Point mutations in a minibinder against a bacterial SRPBCC family protein

The target was an SRPBCC family protein from Bacteria, and the binder was an 83-residue minibinder that served as the first baseline.

Target sequence: MAQVVNTIQINGSLEAIFDLVTTTRFWPQWRPATTGVGGVTERPMLPGDKIRERAVIGGKTYEGNWTVVDHTRPARVVLLMESGRIKISYSFQVSGSTTEFKRELEFHPEDFGAADPAALEKFMHAQSEQALQKLKALVEAILQAETRLEIGD

Starting binder sequence: MTKRDVKELVRKVVENPEKGIEITDEFFEKLGIKTPAEKLLVVYLVTYRLSKAHYRVPNIDKERAEKIKAALDALEEVKKRVQ

The predicted pose of the binder on its target:
């Protein structure tokens, strides 16, 4: 079992960021590998929700079924793959005037047929970093647009 | 143009989800939104607000939830069109 951990500071409230992160309709916009989502896509996650994901990793298509197995809005949500072999944890903490968003990914390198497990871990860490950067950009853009529309141009 | 226009659009869909949602060129013009990137951001904002609008509505509104999901699918088509 391997684990990668990434963090980022996002300008926004815990609740706003939690709700966007857990609304899977947005996943293709910030998760680089995600090409499609199904199951509960129309609202933020609740405990026990089922999410279907199609992803492309290294040119190969993967389909995954996630279950929300831990949920404390706005602080934390945990997704477990149906196989039991992949787990994602999202954590949200106040950090001064911003939110610290943390993503933990637990996986088994042998499941990906990796000849070099350390290289796969490095790839997964880099992919997660890209995802967090895209998430930050998306969230901040949406929240800034909302604010600007309130006062006029 | 103000947050009121976006909020009103979302409210109309929540109140009458069977009518769906339309984001037209007139809507973008009214908001002063011209570039594809700006239009896409407005679509994301409407999607975000609509998704949250029924967040606290429990299981009793399954038919409503399906109609809201259909409205969100229509927004996905607008997303493709403005890009």
């Amino acid at each position: 079992m391997a684990q990668v951990v990434n963090t980022i500071q996002i300008n926004g409230s815990l609740e706003a960021i939690f709700d966007l992160v857990t609304t899977t309709r947005f996943w293709p916009q910030w998760r680089p590998a995600t090409t499609g989502v199904g199951g509960v896509t129309e609202r933020p996650m609740l405990p026990g929700d089922k999410i279907r994901e199609r992803a492309v990793i290294g040119g190969k298509t993967y389909e995954g079924n996630w279950t929300v197995v831990d949920h404390t809005r706005p602080a934390r949500v945990v997704l477990l793959m149906e196989s039991g072999r992949i787990k994602i944890s999202y954590s949200f903490q106040v950090s001064g005037s911003t939110t610290e968003f943390k993503r933990e990914l637990e996986f088994h390198p042998e499941d990906f047929g990796a000849a070099d497990p350390a290289a796969l871990e490095k790839f997964m860490h880099a992919q997660s970093e890209q995802a967090l950067q895209k998430l930050k950009a998306l969230v901040e853009a949406i929240l800034q647009a909302e604010t600007r529309l309130e006062i006029g141009d | 143009m103000t947050k009121r226009d976006v909020k009103e659009l979302v409210r109309k869909v929540v109140e009458n989800p069977e009518k769906g949602i339309e984001i037209t060129d007139e809507f973008f013009e009214k908001l002063g939104i011209k570039t594809p990137a700006e239009k896409l951001l407005v679509v994301y904002l409407v999607t975000y607000r609509l998704s949250k609008a029924h967040y606290r509505v429990p299981n009793i509104d399954k038919e409503r939830a399906e109609k809201i999901k259909a409205a969100l699918d229509a927004l996905e088509e607008v997303k493709k069109r403005v890009q």

Every structure and every verdict on binding given here was computed; none was measured in the laboratory.

The first mutant carried two mutations in the binder's third helix, Leu41Met and Thr47Tyr. In the baseline, Leu41 lay against Ala141, Ile142 and Ala145 of a target helix, while Thr47 rested on target Phe26. The short version for Leu41Met with Thr47Tyr: likely much worse binding, by prediction. The model could not settle on a dependable placement for the mutant, so neither new side chain had contacts worth reading. Tyrosine is far larger than threonine and may have been too bulky beside Phe26, but the two mutations were not tested apart. The baseline was kept.

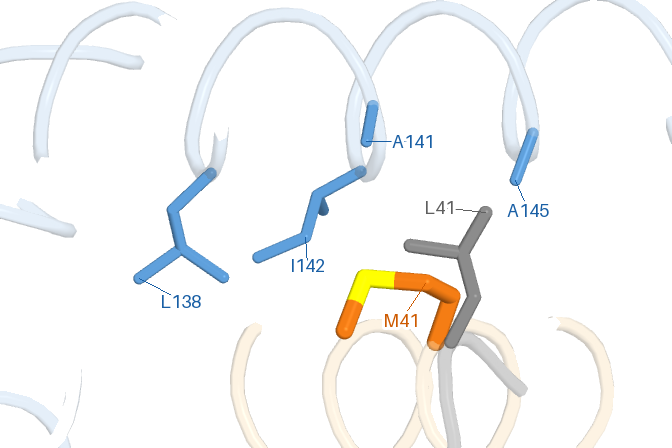
Close-up of Leu41Met, with the old side chain in gray, the new one in orange and target residues Leu138, Ala141, Ile142 and Ala145 in blue. Dashes in these pictures mark polar contacts in a single prediction; some don't hold up in repeat predictions, and the text doesn't count them.

The next mutant combined Met1Pro, in the loop at the start of the binder, with His54Tyr in helix 3. Met1 had no lasting contact with the target, and His54 packed on Glu42 in a target loop. It would seem that Met1Pro and His54Tyr together left the predicted affinity for the target higher. Tyr54 now covered both Glu42 and Arg43 of the target, and Pro1 just grazed Leu149. Elsewhere, binder Val6 gained contact with Leu149, Leu45 with Ala145 and Tyr48 with Leu143. In exchange, Leu41 lost Ile142, and Tyr48 lost Asp19 and its side-chain hydrogen bond to the backbone of Ala16. The larger aromatic ring at position 54 probably helped by covering more of the loop, although the share owed to Pro1 is unknown. Both mutations were carried forward into a new baseline.

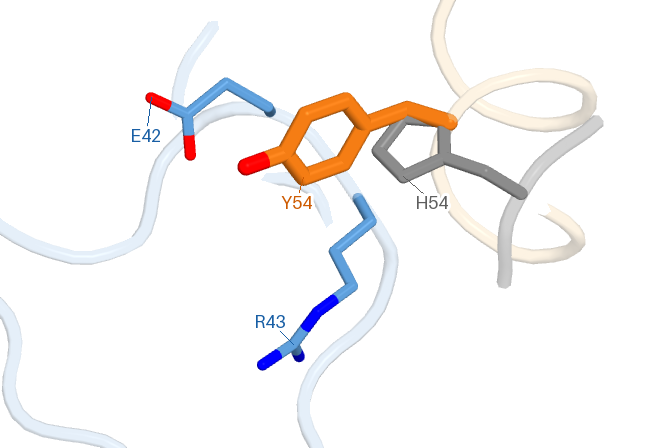
Close-up of His54Tyr with target residues Glu42 and Arg43.

Three mutations were then made together: Lys3His in helix 1, and Leu45Arg and Tyr54Thr in helix 3. Lys3 packed on target Leu149, Glu150 and Asp153 and formed a salt bridge with Glu150. Leu45 packed on Ala145 and Glu146, and Tyr54 covered Glu42 and Arg43. According to the prediction, the Lys3His, Leu45Arg, Tyr54Thr variant bound the target far worse than the baseline. No trustworthy arrangement of the two proteins emerged. Threonine is much smaller than tyrosine and could not have covered the same loop surface, which may be part of the reason, but the three effects cannot be separated. The baseline did not change.

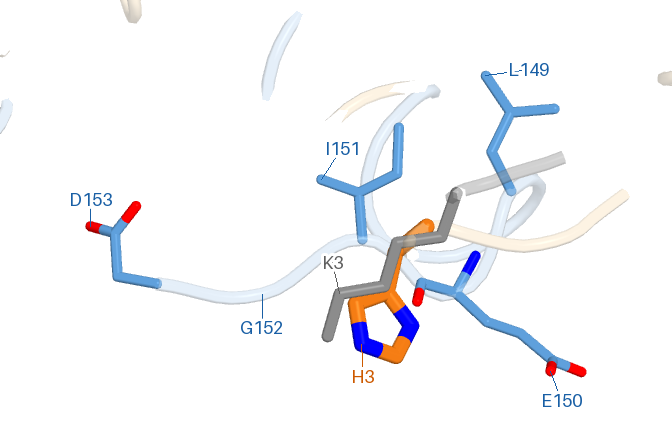
Close-up of Lys3His with target residues Leu149, Glu150, Ile151, Gly152 and Asp153.

A single mutation followed in helix 4, Lys79Thr. The long side chain of Lys79 packed on Gln29 in a target helix. When introduced into this binder, Lys79Thr was predicted to impair binding to the target severely. The mutant had no reliable predicted position on the target. Threonine is shorter and uncharged, so it probably could not reach Gln29 as lysine did. Even so, the loss of one such contact does not readily explain so large a drop. Lys79 was retained.

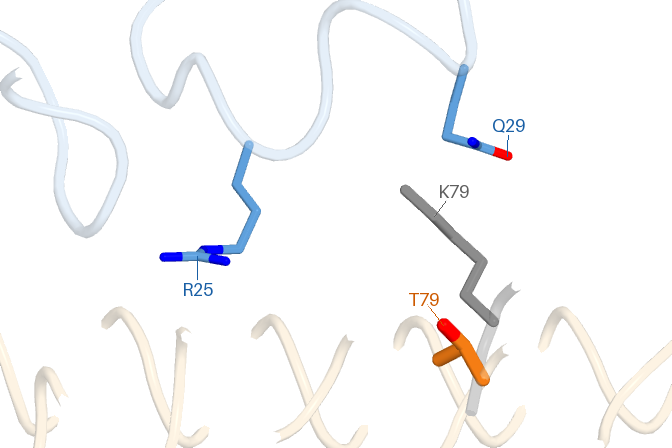
Close-up of Lys79Thr, with the variant laid onto the earlier design's pose, beside target residues Arg25 and Gln29.

The following mutant joined Lys3Tyr, Tyr54Leu and Leu72Glu. Lys3 still paired with target Glu150 and packed on Leu149, Glu150 and Asp153, and Tyr54 still covered Glu42 and Arg43. Leu72, in helix 4, packed on target Arg25 and Glu42. The short version for Lys3Tyr, Tyr54Leu and Leu72Glu: likely much worse binding, again by prediction. The model gave no clear docking for this combination. Replacing Lys3 with tyrosine removed the positive charge that had faced Glu150, a plausible contributor, though any of the three could have done the damage. The baseline stood.

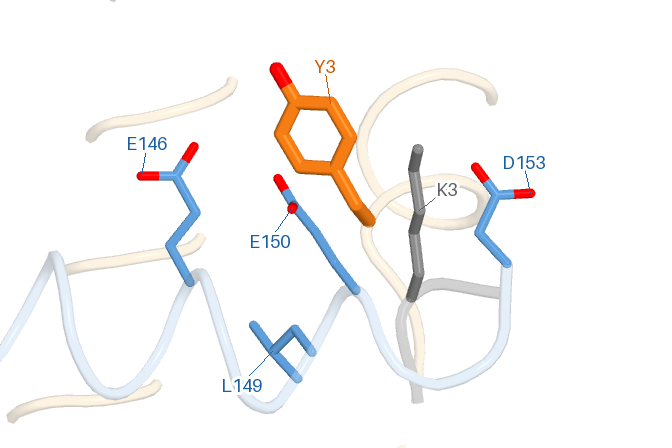
Close-up of Lys3Tyr with target residues Glu146, Leu149, Glu150 and Asp153.

Position 72 was next changed alone, by Leu72Asn. The leucine it replaced was a greasy side chain resting on two charged target residues, Arg25 and Glu42. It would seem that Leu72Asn left the predicted affinity for the target higher. Asn72 still packed on Arg25 and now formed a hydrogen bond with Glu42, while binder Glu76 gained a salt bridge with Arg25. There were losses too: Ser51 gave up a hydrogen bond to the backbone of Glu42, Tyr55 its packing on Leu46, and Lys69 its salt bridge with Glu42. The likely reason for the net gain is that a polar side chain suits charged neighbors better than a purely hydrophobic one. Leu72Asn joined the baseline.

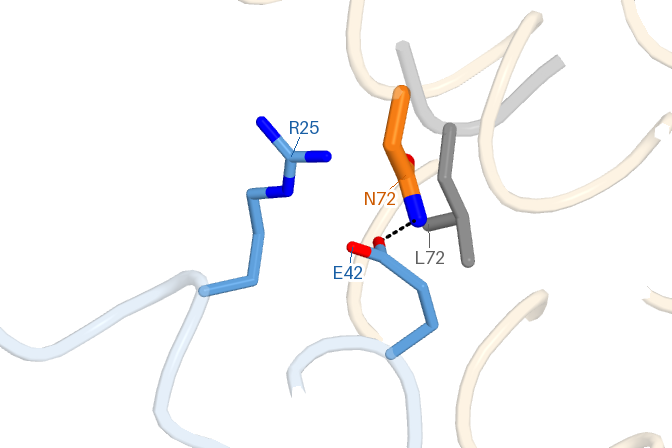
Close-up of Leu72Asn with target residues Arg25 and Glu42.

Another single mutation, Ser51His, came in helix 3. Ser51 made only marginal contact with target residues Thr23, Glu42, Arg43 and Pro44. According to the prediction, the Ser51His variant bound the target far worse than the baseline. Yet His51 had more contacts than the serine: it packed on Asp19, Thr23, Phe26 and Pro44 and formed a hydrogen bond with Thr23. Binder Glu76 exchanged its salt bridge with Arg25 for a hydrogen bond with Gln29. The contacts alone do not account for the size of the loss; the larger ring may have crowded a spot that suited a small side chain. Ser51 remained.

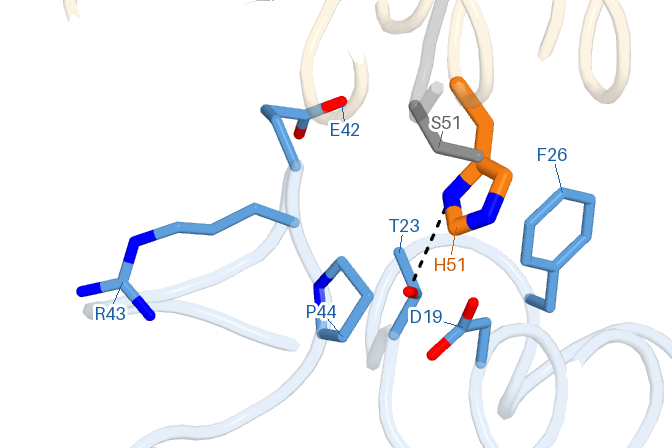
Close-up of Ser51His with target residues Asp19, Thr23, Phe26, Glu42, Arg43 and Pro44.

Val6Ala in helix 1 was then paired with Asp73Glu in helix 4. Val6 packed on target Leu149, and Asp73 formed a salt bridge with target Arg25. When introduced into this binder, Val6Ala and Asp73Glu together were predicted to impair binding to the target severely. The prediction did not commit to any one placement. Alanine offers less hydrophobic surface to Leu149 than valine does, which may have mattered. Glutamate keeps the negative charge of aspartate but is longer, and its separate effect is unknown. Neither mutation was kept.

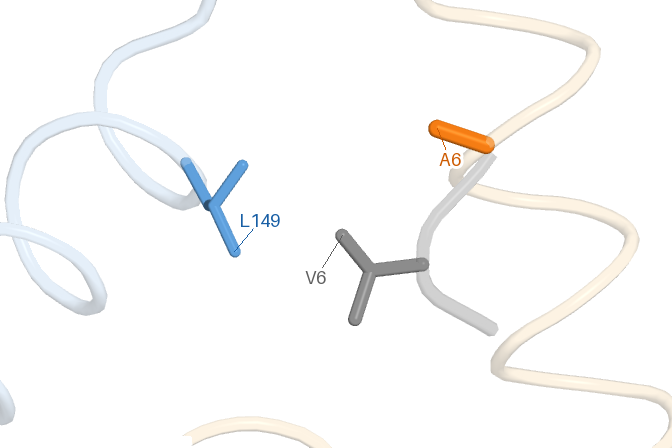
Close-up of Val6Ala, with the variant laid onto the earlier design's pose, beside target residue Leu149.

The next mutant had one mutation in helix 3, Arg49Leu. Arg49 formed salt bridges with Glu146 and Glu150, both on the target's last helix. The short version for Arg49Leu: likely much worse binding, according to the model. With leucine in place, the binder could not be positioned with any certainty. Leucine has no charge to offer the two glutamates, and that is the probable cause. The arginine stayed in the baseline.

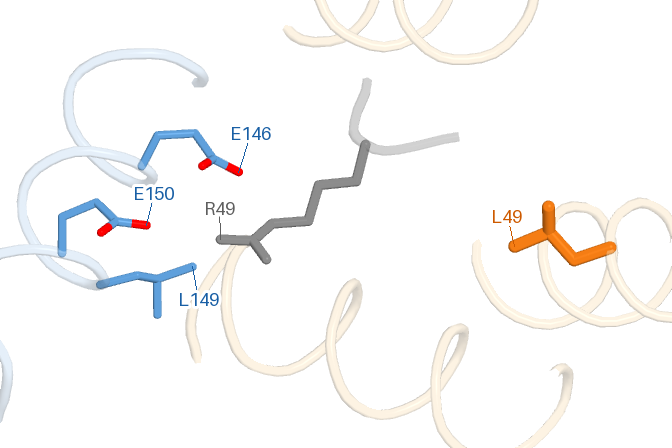
Close-up of Arg49Leu, with the variant laid onto the earlier design's pose, beside target residues Glu146, Leu149 and Glu150.

Three helix 3 mutations followed at once: Leu45Glu, Arg49Lys and Tyr55Phe. Leu45 packed on target Ala145 and Glu146, and Arg49 paired with Glu146 and Glu150. Tyr55 formed hydrogen bonds with target Asp19 and Arg73 and packed on Pro44 and Arg73. It would seem that Leu45Glu, Arg49Lys and Tyr55Phe together left the predicted affinity for the target much lower. No firm contacts could be assigned to the mutant. A glutamate at position 45 would have brought a negative charge close to target Glu146, a likely source of repulsion, but the three changes were not separated. All three were dropped.

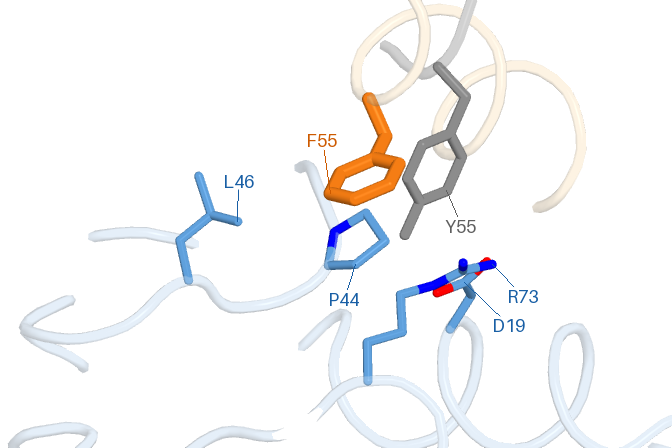
Close-up of Tyr55Phe with target residues Asp19, Pro44, Leu46 and Arg73.

Helix 4 was altered at three positions by Lys69Leu, Asp73Ser and Glu76Ile. Lys69 packed on target Glu42 but sat near the like charge of target Arg25. Asp73 and Glu76 each formed a salt bridge with that same Arg25. According to the prediction, the Lys69Leu, Asp73Ser, Glu76Ile variant bound the target far worse than the baseline. Its position on the target was left unresolved. Two negative charges facing Arg25 had been removed together, which probably weakened this edge, though the individual contributions are unknown. The baseline kept all three original residues.

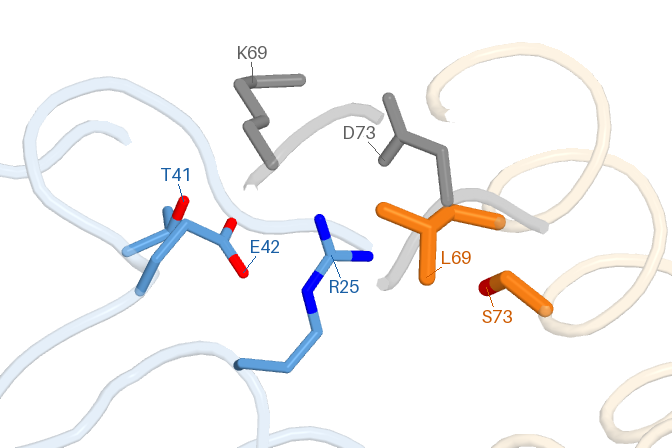
Close-up of Lys69Leu and Asp73Ser, with the variant laid onto the earlier design's pose, beside target residues Arg25, Thr41 and Glu42.

Position 41 was then changed on its own, by Leu41Phe. In the current baseline Leu41 packed on target Ala141 and Ala145. When introduced into this binder, Leu41Phe was predicted to impair binding to the target severely. Phe41 kept its contact with Ala145 but lost Ala141, and neighboring Tyr48 lost Leu143. The bulkier aromatic ring was probably too large to settle against this surface as leucine had. Leu41 was retained.

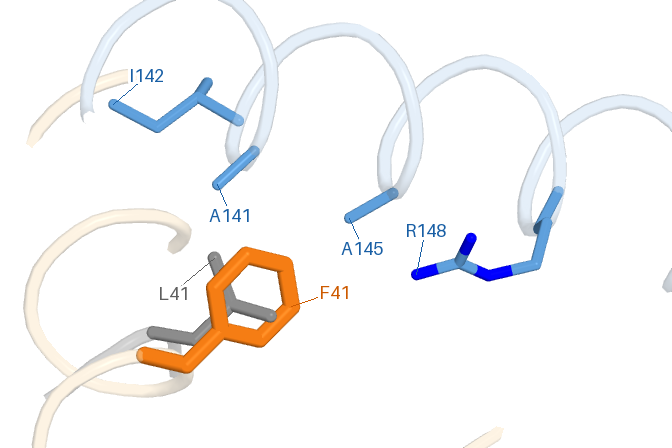
Close-up of Leu41Phe with target residues Ala141, Ile142, Ala145 and Arg148.

Arg49His brought a different side chain to the position that paired with target Glu146 and Glu150. The short version for Arg49His: likely much worse binding, as predicted. His49 formed a hydrogen bond with Glu146 and packed on Glu146 and Ile151, but both salt bridges were gone. Lys3 also lost its packing and salt bridge with Glu150, and Tyr48 its contact with Glu146, while Ser51 gained a side-chain hydrogen bond to the backbone of Glu42. Histidine is shorter than arginine and often uncharged, so it was probably a weaker partner for two glutamates. The baseline again kept Arg49.

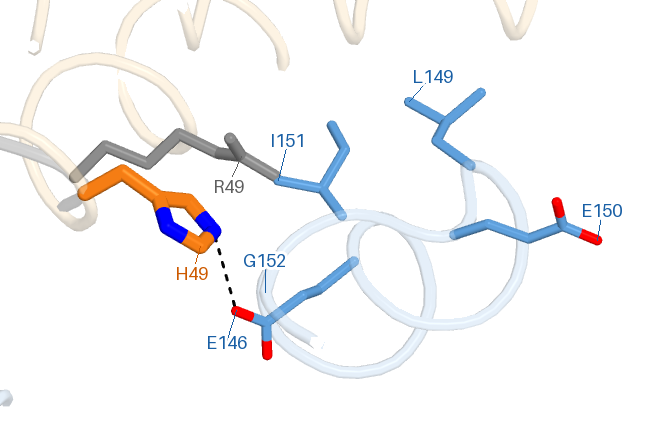
Close-up of Arg49His with target residues Glu146, Leu149, Glu150, Ile151 and Gly152.

The next mutant combined Tyr44Trp and Tyr48Leu in helix 3 with Lys69Asn in helix 4. Tyr44 packed on target Phe26, Gln29, Leu138 and Ile142, and Tyr48 on Leu20, Ile142, Leu143 and Glu146. Lys69 packed on Glu42, close to Arg25. It would seem that Tyr44Trp, Tyr48Leu and Lys69Asn together left the predicted affinity for the target much lower. The model found no convincing way to seat the mutant. Leucine lacks the broad aromatic ring with which Tyr48 spanned several target residues, a possible reason, but no single mutation can be blamed. The baseline was unchanged.

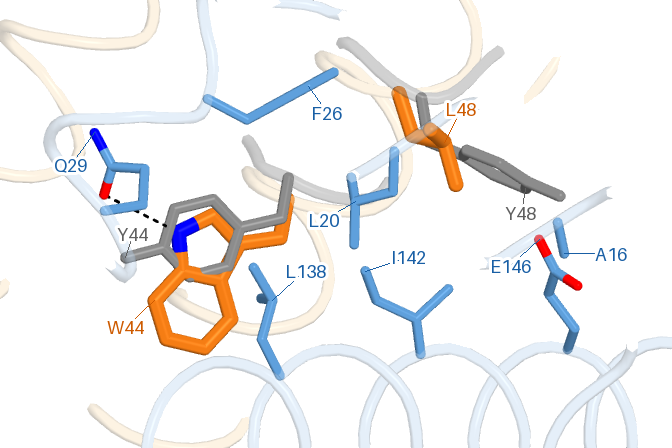
Close-up of Tyr44Trp and Tyr48Leu with target residues Ala16, Leu20, Phe26, Gln29, Leu138, Ile142 and Glu146.

Three more helix 3 mutations were made together: Pro36Lys, Tyr55Ala and Pro58Glu. Neither proline had a lasting contact with the target. Tyr55 formed hydrogen bonds with Asp19 and Arg73 and packed on Pro44 and Arg73. According to the prediction, the Pro36Lys, Tyr55Ala, Pro58Glu variant bound the target better than the baseline. Glu58 packed on target Arg43 and formed a salt bridge with it. Lys36 still touched nothing steadily, Ala55 only brushed Arg43, and Glu76 lost its salt bridge with Arg25. The new pairing of opposite charges at position 58 is the likeliest source of the gain, but the mutations were not tested singly. All three entered the baseline.

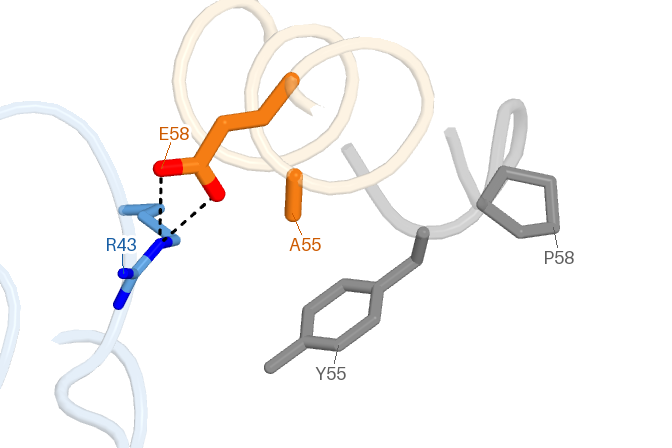
Close-up of Tyr55Ala and Pro58Glu, with the old binder laid onto the new pose, beside target residue Arg43.

Leu45Arg was then tried with Glu58Asp. Leu45 now packed on target Ile142, Ala145 and Glu146, and Glu58 held its salt bridge with Arg43. When introduced into this binder, Leu45Arg and Glu58Asp together were predicted to impair binding to the target severely. No stable picture of the complex came out. Arginine would have put a charge against the hydrophobic Ile142 and Ala145, a probable handicap. Aspartate keeps the negative charge but is shorter than glutamate, and its share of the loss is unknown. Both mutations were set aside.

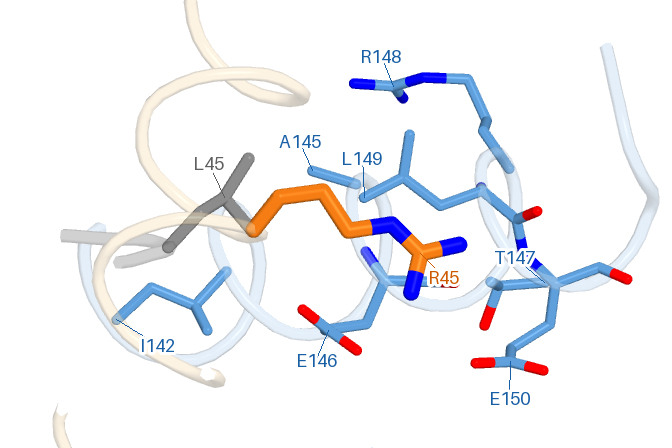
Close-up of Leu45Arg, with the variant laid onto the earlier design's pose, beside target residues Ile142, Ala145, Glu146, Thr147, Arg148, Leu149 and Glu150.

The following mutant carried Lys3Phe, Leu45Met and Lys69Pro. Lys3 packed on target Leu149 and Glu150 and paired with Glu150, while Leu45 packed on Ile142, Ala145 and Glu146. Lys69 packed on Glu42, formed a salt bridge with it and a hydrogen bond with Thr41, and remained close to Arg25. The short version for Lys3Phe, Leu45Met and Lys69Pro: likely much worse binding, in the model's estimate. The binder shifted on the target. Phe3 touched only Leu149, Met45 only Ala145 and Pro69 only Glu42. Val6 lost Leu149, Leu41 lost Ala145 and Tyr48 lost Leu143; Tyr44 gained a hydrogen bond with Gln29, and Tyr48 gained packing on Phe26. The loss of two positive charges that had faced target glutamates probably contributed, without showing which mutation mattered most. The baseline held.

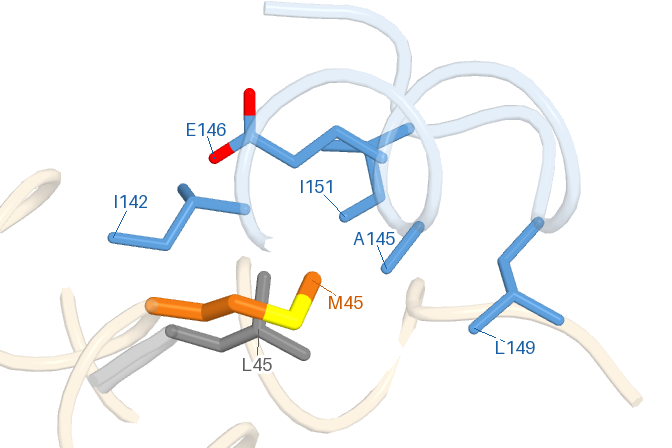
Close-up of Leu45Met with target residues Ile142, Ala145, Glu146, Leu149 and Ile151.

Another mutant combined Thr2Trp in the opening loop, Glu58Trp in helix 3 and Asn72Val in helix 4. Thr2 barely met target Leu149, Glu58 packed on and paired with Arg43, and Asn72 held a hydrogen bond with Glu42. It would seem that Thr2Trp, Glu58Trp and Asn72Val together left the predicted affinity for the target much lower. Trp2 had no lasting contact, Trp58 packed on Arg43 and Leu46, and Val72 packed on Arg25. Lys7 gained packing on Leu149 and a hydrogen bond to its backbone, and Leu45 also reached Leu149. However, Lys3 lost its salt bridge with Glu150, Val6 lost Leu149 and Tyr44 lost Phe26. Trp58 and Val72 could not replace the salt bridge and hydrogen bond of the residues before them, a likely part of the loss. None of the three was adopted.

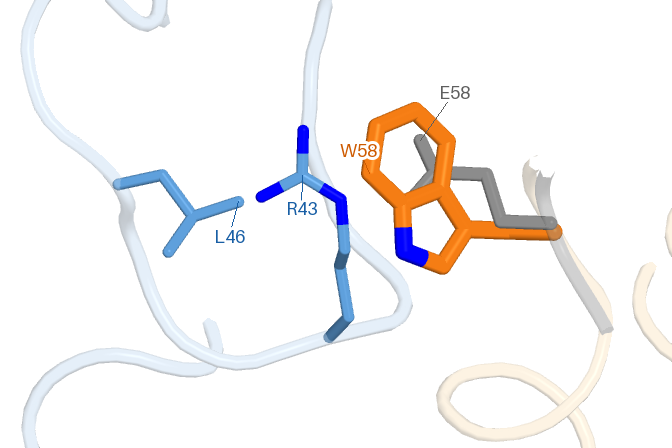
Close-up of Glu58Trp with target residues Arg43 and Leu46.

The best design overall was therefore the baseline formed by Pro36Lys, Tyr55Ala and Pro58Glu on top of Met1Pro, His54Tyr and Leu72Asn. It was predicted to bind far better than the starting binder, and its modelled interface was a confident one.

Final binder sequence: PTKRDVKELVRKVVENPEKGIEITDEFFEKLGIKTKAEKLLVVYLVTYRLSKAYARVENIDKERAEKIKAANDALEEVKKRVQ

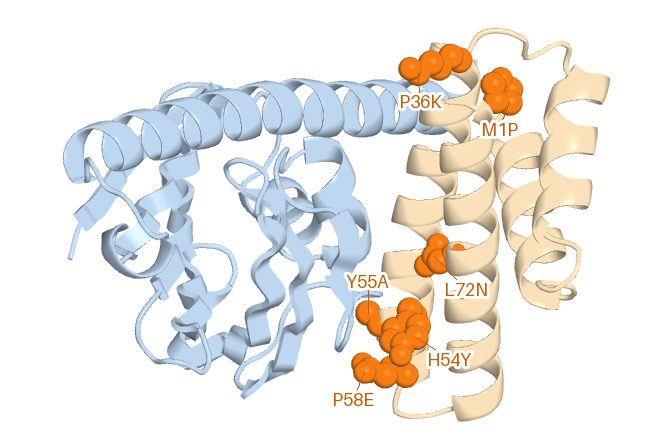
The whole final complex, with the target in pale blue, the binder in pale orange and the side chains that differ from the start shown as orange spheres.

Taken together, the predictions favor a binder whose third helix lays a hydrophobic and aromatic face on the target. Leu41 and Leu45 pack against Ala141, Ile142 and Ala145, and Tyr44 and Tyr48 cover the surface from Leu20 and Phe26 to Leu143. At position 41 a larger phenylalanine is disfavored on its own evidence. At position 45 arginine, glutamate and methionine all appeared in losing combinations, so leucine is the safer choice, not a proven requirement. The same caution applies to the two tyrosines and to Thr47. Ser51 should stay small, since histidine alone was costly there despite its added contacts.

Around this face, the predictions favor matching the target's charges. Arg49 belongs opposite Glu146 and Glu150: leucine and histidine each failed there alone, and lysine failed in company. Lys3 suits Glu150, Asp73 suits Arg25 and Lys69 suits Glu42, though their replacements were tested only in groups. Val6 provides a hydrophobic contact for Leu149, with the same reservation. Lys79, beside Gln29, should be left alone, because threonine by itself was strongly disfavored.

At the target's loop, Glu42 and Arg43 call for a broad aromatic side chain at position 54 and a glutamate at position 58, both inferred from combined mutations. Position 72 gives the clearest positive lesson: asparagine, which can hydrogen-bond with Glu42, was favored over leucine in a single change. Tyr55 could be given up for alanine in the company of Glu58, so its contacts were not indispensable. What to avoid is uncharged side chains where a salt bridge is needed, charges against the hydrophobic patch, and extra bulk where the fit is already close.